Designing a nanobody against an NlpC/P60 domain-containing protein

Target, an NlpC/P60 domain-containing protein from Alphaproteobacteria: MTLHDRIAAEALALVGAPFRLHGRSERTGLDCVGLGALALLRAGVPVHRLPAYRLRGTAPDHAVAALREAGLLPAAEPRPGDILLVRSGPMQLHLMIETSRGLVHAHAGLGRAVLMPPPSPWPLLGRWRCAPREEGS

Starting nanobody, numbered sequentially rather than by an antibody scheme: QVQLVESGGGLVQSGDSLRLSCTASGRTSSIFLIGWYRQAPGKRRELVADILKNIDIKYADSVKGRFTISRDNTKDTVYLQMNSLKPEDTAVYYCNAMVPGFSSEYWGKGTQVTVSS

Co-folded model of the target and the binder:
Amino acid sequence: MTLHDRIAAEALALVGAPFRLHGRSERTGLDCVGLGALALLRAGVPVHRLPAYRLRGTAPDHAVAALREAGLLPAAEPRPGDILLVRSGPMQLHLMIETSRGLVHAHAGLGRAVLMPPPSPWPLLGRWRCAPREEGS
Amino acid sequence: QVQLVESGGGLVQSGDSLRLSCTASGRTSSIFLIGWYRQAPGKRRELVADILKNIDIKYADSVKGRFTISRDNTKDTVYLQMNSLKPEDTAVYYCNAMVPGFSSEYWGKGTQVTVSS
């Protein structure tokens, strides 16, 4: 199983987790940053300051910087484990995780992490991918 | 950690039905994804059907409408009901399960299904 496959599998394992704005715990709730960070962490990716990041009315530059600090690189072709930065509203950014089964994201309206069919209903601002590694820490 | 045992394979004729069973044991409460793969001689192992946390069921296009995956949580058992079997369904069928935390993956030994024309 590749690192990318592990990230996607960990995202799938989090489907159904409660939503909580600024949440960073599967038990008490996750937002989109919490979901992304926890999936990466459980897959063995160092996430650095990503869990402290708040994705609100933020210009894409700051979100991009947080993803790069976590070690993710830009990618073009869809692959399981990719982190998608999307514009979910005029002043709203959102993160989703690509899997072979669809897109996983923390849904505020439904109150939980969900799996939705591709393609994204929101404009894609960037796609981010971990460099390949075969070992954990 | 998790053990998977398949049963229900055999030799049948085209058009027949079979029901495969996969019984999980060990730390089964952590399984978030469980299902069936198959491998025909000279071919790659391919997904047949699986169940994600009782939330989502996925089927290979080649089996949609003919195969049904279901789950009995009281027995930690997953079933594959295979109807209208065809010779191209001939394969070894494997149970597969995933648990979180480095996404550990477990396989059964497989059960042979042979469909004669």

All structures and effects on binding here are computed predictions, plausible perhaps, but not measured.

Round 1. Would G101Y, in the binder's CDR3, make binding weaker or stronger than in the starting design? Result: Stronger, the prediction says. The glycine offers only a backbone hydrogen bond to target E10. Tyrosine keeps that bond, and its side chain both rests against target R42 and hydrogen-bonds to it, while binder F102 gains contact with target A43. These additions probably account for the gain, and G101Y enters the working design.

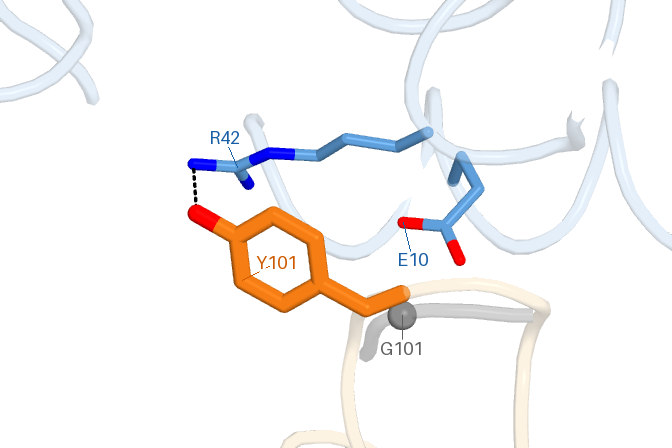
G101Y beside target E10 and R42, with the old side chain gray, the new one orange and target residues blue. Throughout, dashed lines are the polar contacts of just the one model drawn; the discussion ignores those that don't recur across predictions.

Round 2. In your opinion, does F32L, in the binder's CDR1, push affinity up or down? Result: Predicted affinity goes far down. The phenylalanine lies against A9, L12 and A13, a nonpolar patch on a target helix. With leucine, the binder cannot be placed reliably on the target. A smaller, branched side chain may cover this patch less well than a flat ring, and F32 stays.

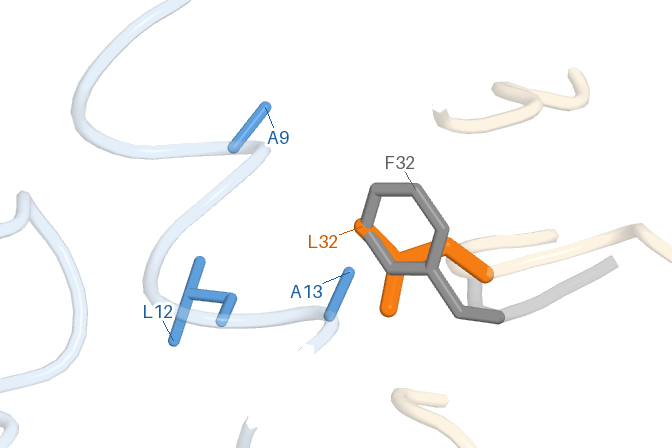
F32L with target A9, L12 and A13.

Round 3. Does the variant with K53W in CDR2 bind more tightly than the working design? Result: No; binding is predicted to be much weaker. Binder K53 hydrogen-bonds to the backbone of target A13 and V15 and leans on A13, whereas the tryptophan variant has no dependable binding position. A bulky, rigid ring presumably cannot reach those backbone groups as a flexible lysine does. The substitution is dropped.

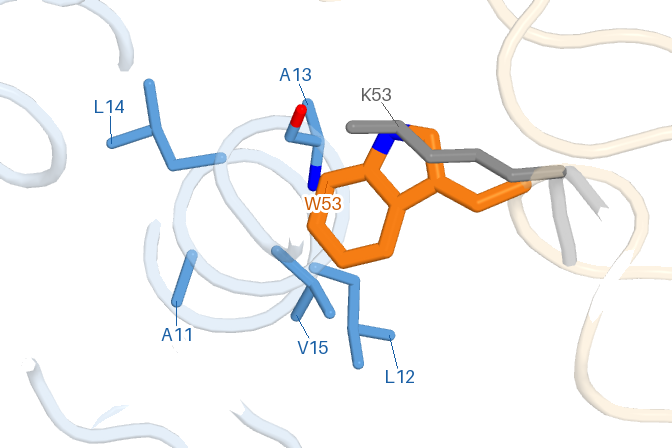
K53W laid onto the earlier design's pose, with target residues A11 through V15.

Round 4. Does E105Q, in the binder's CDR3, help or hurt? Result: It helps predicted binding. Glutamate sits against target M1, and glutamine only grazes it, so the contacts do not explain the gain. Removing a negative charge while keeping a similar shape might matter, but that is conjecture. E105Q joins G101Y in the working design.

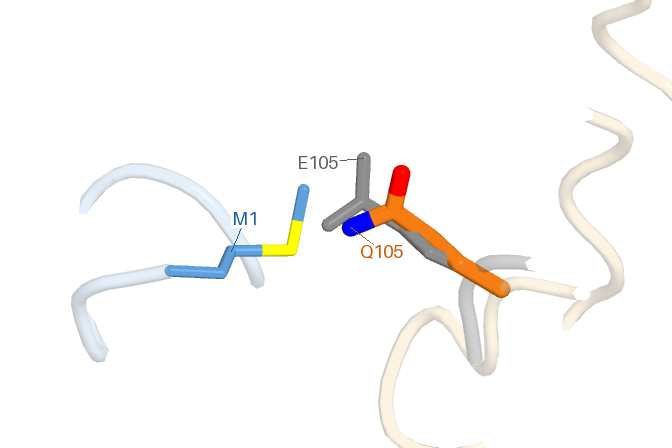
E105Q with target M1.

Round 5. Would L33V, in the binder's CDR1, weaken or strengthen binding relative to the working design? Result: Probably neither; the predictions are roughly equal. Leucine and valine alike just brush target R101. Elsewhere, binder L52 gains contact with target R101 as binder K58 loses it, and binder P100 settles against target A13. Position 33 seems peripheral enough to accept a shorter side chain, but the working design keeps leucine.

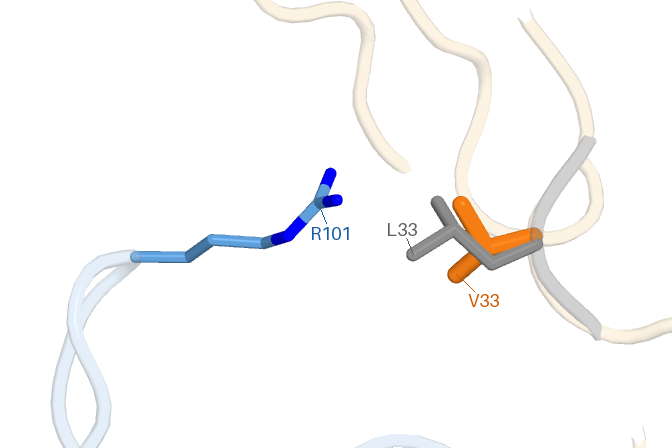
L33V with target R101.

Round 6. Which way would you expect Y101R, in the binder's CDR3, to move affinity? Result: Down, as modelled. Arginine preserves the backbone bond to target E10 and still lies along target R42, but it trades tyrosine's hydrogen bond to R42 for a positive charge close to another positive charge. The lost bond and the repulsion are likely causes. Binder S103 also loses its packing against target R6, while binder P100 gains contact with target A13. Tyrosine stays.

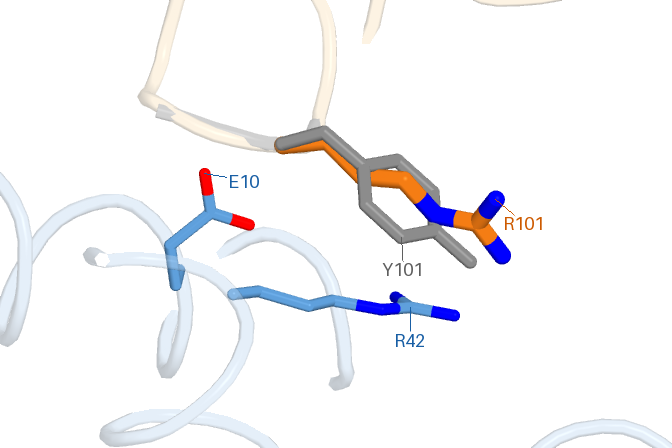
Binder substitution Y101R with target E10 and R42.

Round 7. Does D50E+Y101I, spanning the binder's CDR2 and CDR3, give tighter binding than the working design? Result: No; computed binding is weaker. The longer acid at position 50 retains the salt bridge to target R101, and binder D56 gains a backbone hydrogen bond to that arginine. Isoleucine keeps the backbone bond to target E10 and the packing against target R42, but its side chain cannot hydrogen-bond. That loss would fit round 6, although neither substitution is tested alone. Both are discarded.

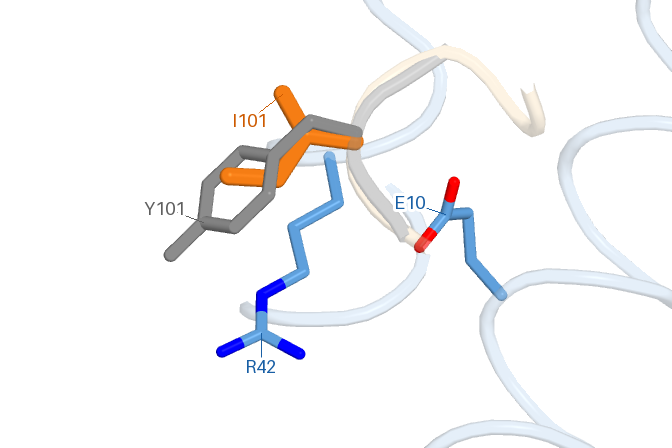
Y101I with target E10 and R42.

Round 8. Does D56N+S103N, in the binder's CDR2 and CDR3, help or hurt? Result: It hurts predicted binding badly. In the working design, D56 forms a salt bridge with target R101. Binder S103 nestles against target M1 and R6, hydrogen-bonds to the R6 backbone, and engages target E10 through both backbone and side chain. The variant yields no trustworthy complex. Losing the charge at 56, crowding the site at 103, or both could be responsible, and neither change is kept.

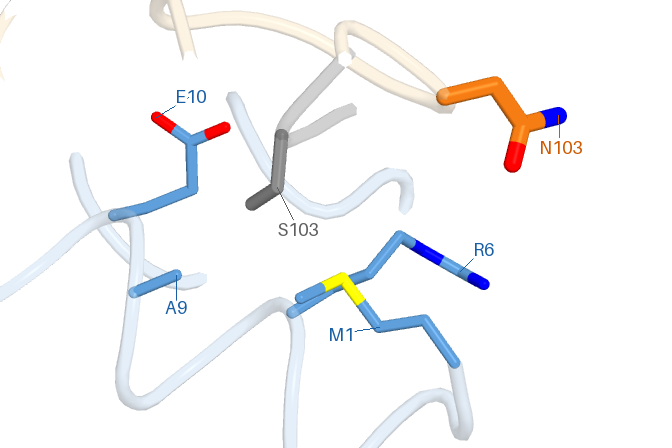
S103N laid onto the earlier design's pose, with target M1, R6, A9 and E10.

Round 9. Would the variant with F102Y in CDR3 bind more weakly or more strongly than the working design? Result: Neither; binding is expected to be about equal. With either residue, the binder's backbone hydrogen-bonds to target E10 and to the backbone of target R42, and the residue rests on target A43 and G44. The added hydroxyl appears to be tolerated without contributing anything, and F102 remains.

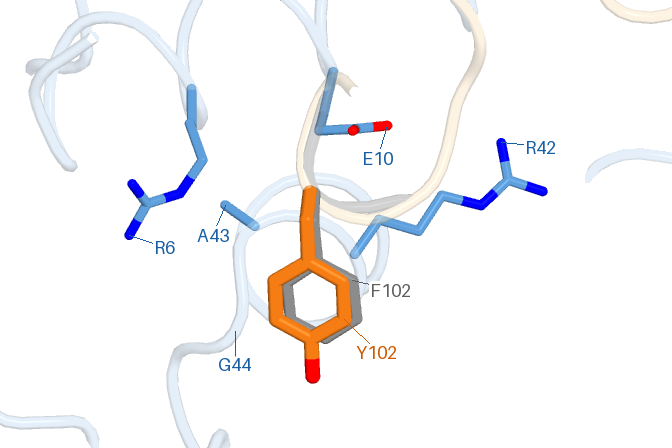
F102Y with target R6, E10, R42, A43 and G44.

Round 10. What is your view: does L33I+D50G, in the binder's CDR1 and CDR2, raise or lower affinity? Result: It lowers predicted affinity sharply. Beforehand, binder L33 skims target R101 and binder D50 pairs with its charge; afterwards, the binder's placement is uncertain. Since position 33 tolerates valine, losing the salt bridge to a glycine substitution is the likelier cause, though this pair cannot establish it. The working design is unchanged.

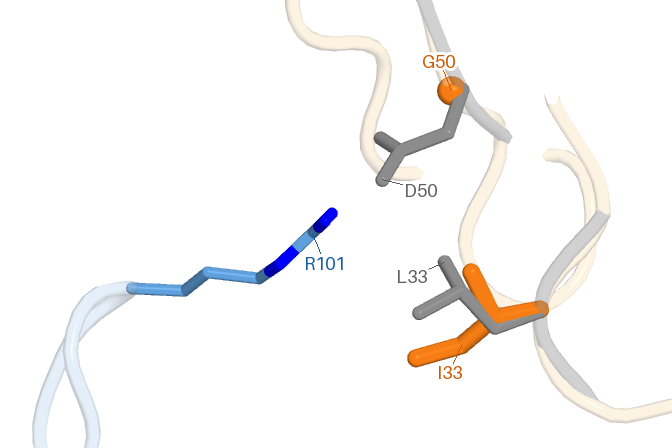
L33I+D50G laid onto the earlier design's pose, with target R101.

Round 11. Does F32W, in CDR1, make the binder hold its target more tightly than the working design does? Result: No; modelled binding is far weaker. Phenylalanine's fit against target A9, L12 and A13 gives way to a complex too uncertain to interpret. Aromatic character alone seems insufficient, perhaps because tryptophan's fused rings are too large for the space beside the helix. F32 is retained.

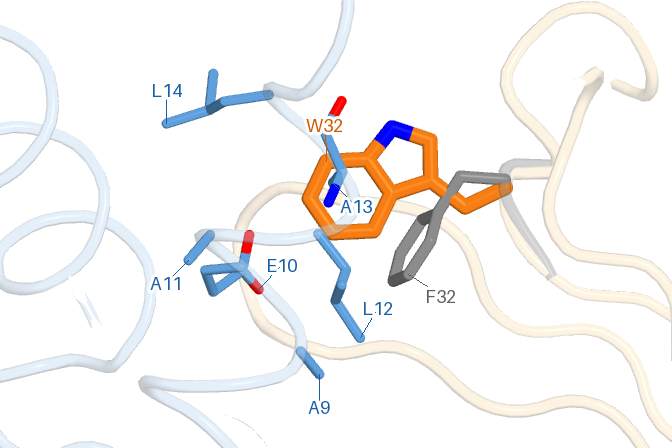
F32W laid onto the earlier design's pose, with target residues A9 through L14.

Round 12. Does Y101G+F102Y, in the binder's CDR3, help or hurt? Result: It hurts, by prediction. Glycine keeps the backbone bond to target E10 but gives up the packing and hydrogen bond with target R42, while position 102 keeps its contacts. Because F102Y alone is neutral and Y101G undoes round 1, the missing tyrosine at binder position 101 is the probable cause. The pair is set aside.

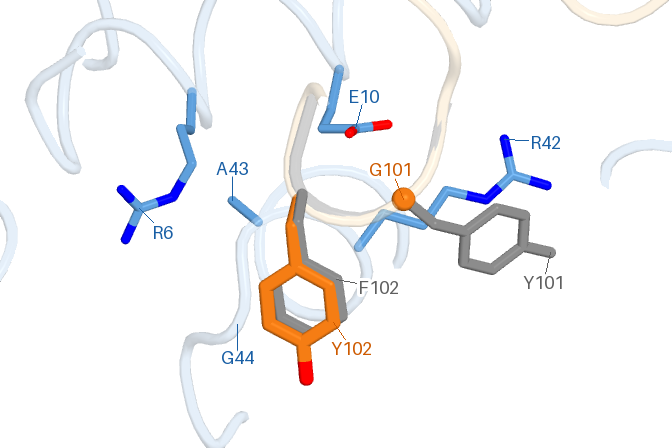
Y101G+F102Y with target R6, E10, R42, A43 and G44.

Round 13. Would S103Q, in the binder's CDR3, leave binding weaker or stronger than in the working design? Result: Much weaker, according to the prediction. Serine tucks against target M1 and R6, with its hydroxyl bonding to the R6 backbone and to target E10. With glutamine, no convincing arrangement emerges. An amide can hydrogen-bond too, so size and reach are the likely problems, as they may be for asparagine in round 8. Serine stays.

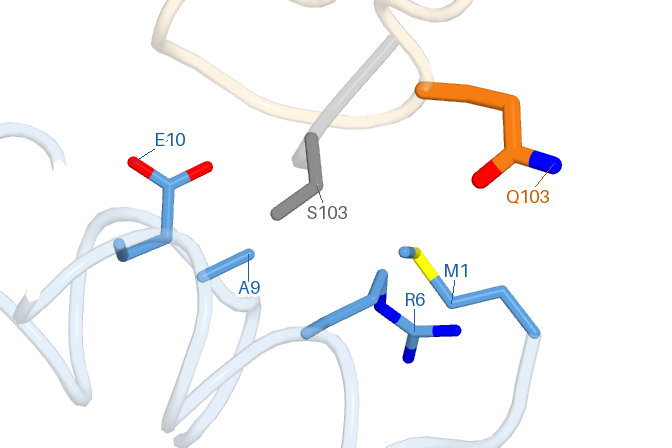
S103Q laid onto the earlier design's pose, with target M1, R6, A9 and E10.

Round 14. Would you say F32L, in CDR1, pushes the working design's affinity up or down? Result: Steeply down, as computed. The ring that covers target A9, L12 and A13 is gone, and the binder has no reliable position. This repeats round 2 with E105Q now present, so that gain apparently cannot make up for the change. The substitution is rejected.

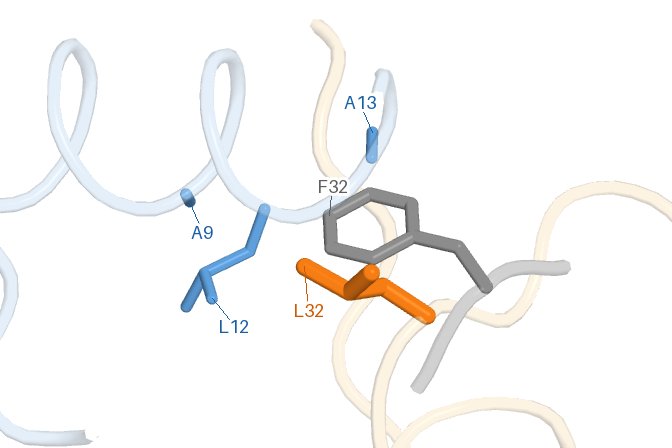
F32L beside target A9, L12 and A13.

Round 15. Does the variant with F32Y in CDR1 bind more tightly than the working design? Result: No; binding is expected to be far weaker. Tyrosine adds only a hydroxyl to the ring lying on target A9, L12 and A13, yet no credible complex results. The nonpolar patch may offer that group neither room nor a hydrogen-bond partner. The same exchange is neutral at binder position 102, which shows how much the surroundings matter. F32 stays.

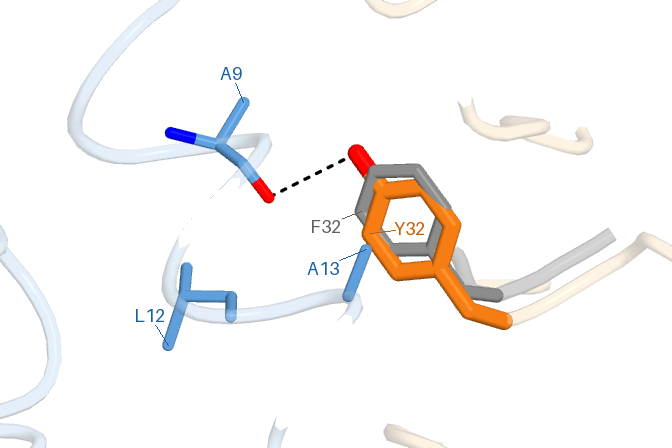
F32Y with target A9, L12 and A13.

Round 16. Does L52I+Y101R, in the binder's CDR2 and CDR3, help or hurt? Result: It greatly hurts modelled binding. In the working design, L52 contacts target L12, and Y101 engages target E10 and R42. The variant's contacts cannot be assigned with confidence. Y101R alone causes a smaller setback, so isoleucine's branching near the backbone may add a poor fit against target L12, at least in this combination. Neither is adopted.

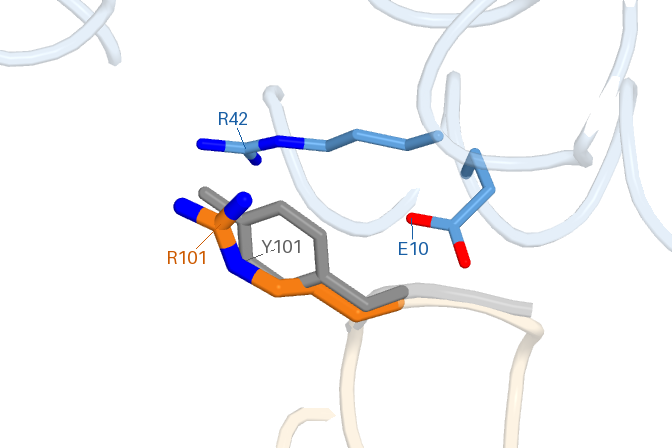
Binder substitution Y101R beside target E10 and R42.

Round 17. Would L33I+S104T, in the binder's CDR1 and CDR3, give weaker or stronger binding than the working design? Result: Stronger, as predicted. Isoleucine keeps leucine's glancing contact with target R101 and also brushes target L12, while binder L52 gains packing against target R101. Neither serine nor threonine at 104 touches the target consistently. A snugger fit around the target's L12 and R101 is possible, but these small changes do not show which substitution matters. Both enter the working design.

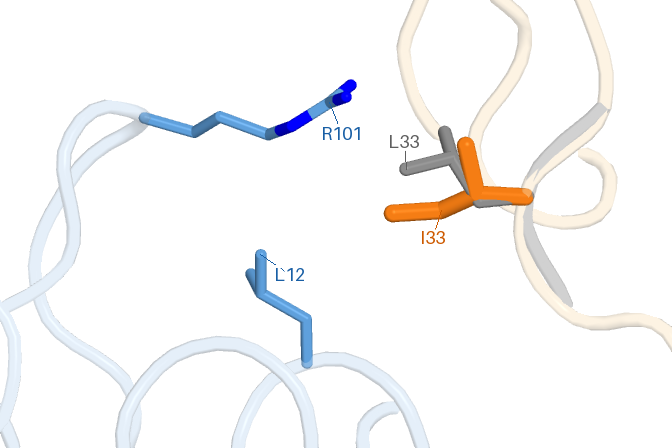
L33I with target L12 and R101.

Round 18. In your judgment, does F32L, in CDR1, move this working design's affinity up or down? Result: Predicted affinity falls a long way. As before, replacing the phenylalanine over target A9, L12 and A13 leaves the binding position unresolved. The neighboring isoleucine and the new threonine do not seem to ease the need for that ring, so F32 is kept.

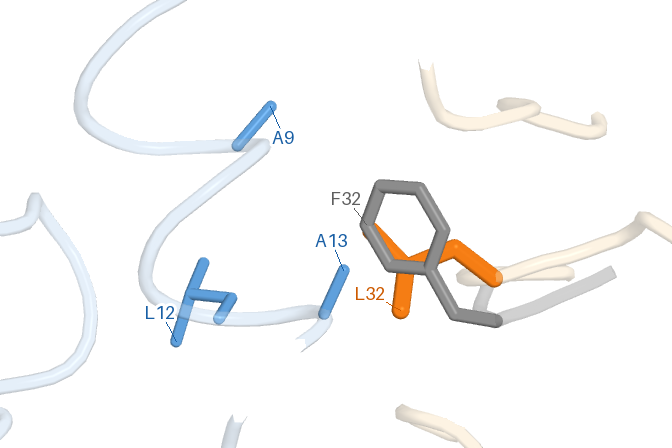
F32L near target A9, L12 and A13.

The best design overall comes from round 17 and carries L33I+G101Y+S104T+E105Q. It is predicted to bind far better than the starting nanobody, with moderate confidence in the modelled interface.

Final sequence: QVQLVESGGGLVQSGDSLRLSCTASGRTSSIFIIGWYRQAPGKRRELVADILKNIDIKYADSVKGRFTISRDNTKDTVYLQMNSLKPEDTAVYYCNAMVPYFSTQYWGKGTQVTVSS

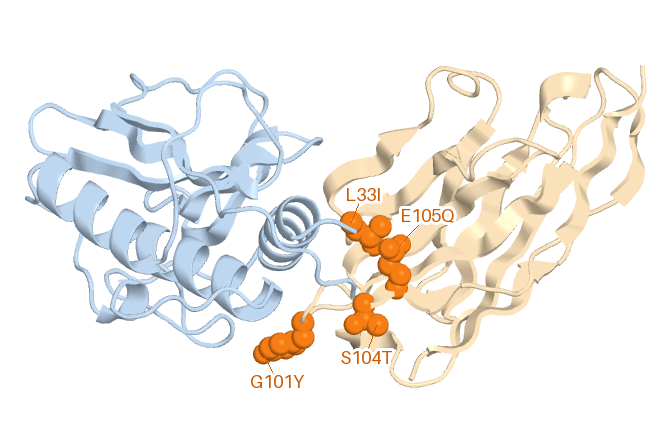
The whole final complex, with the target pale blue, the binder pale orange and side chains that differ from the start as orange spheres.

Against this target, the predictions favor phenylalanine at binder position 32, covering target A9, L12 and A13; leucine, tryptophan and tyrosine all fare much worse. In CDR2, they favor lysine at 53, reaching the backbone of target A13 and V15. Nonpolar binder L52 and I55 meet target L12 and V15, and aspartates at 50 and 56 pair with target R101, though none of these positions is varied alone.

In CDR3, the binder's backbone at 101 to 103 holds target E10. The predictions favor tyrosine at 101 against target R42, although its hydrogen bond to that arginine is absent from the final model. They accept phenylalanine or tyrosine at 102 and prefer a small serine at 103, glutamine over glutamate at 105, and I33 together with T104. The binder changes to avoid are replacing F32, enlarging 53 or 103, placing a positive charge beside target R42 and, more tentatively, removing the acids that face target R101.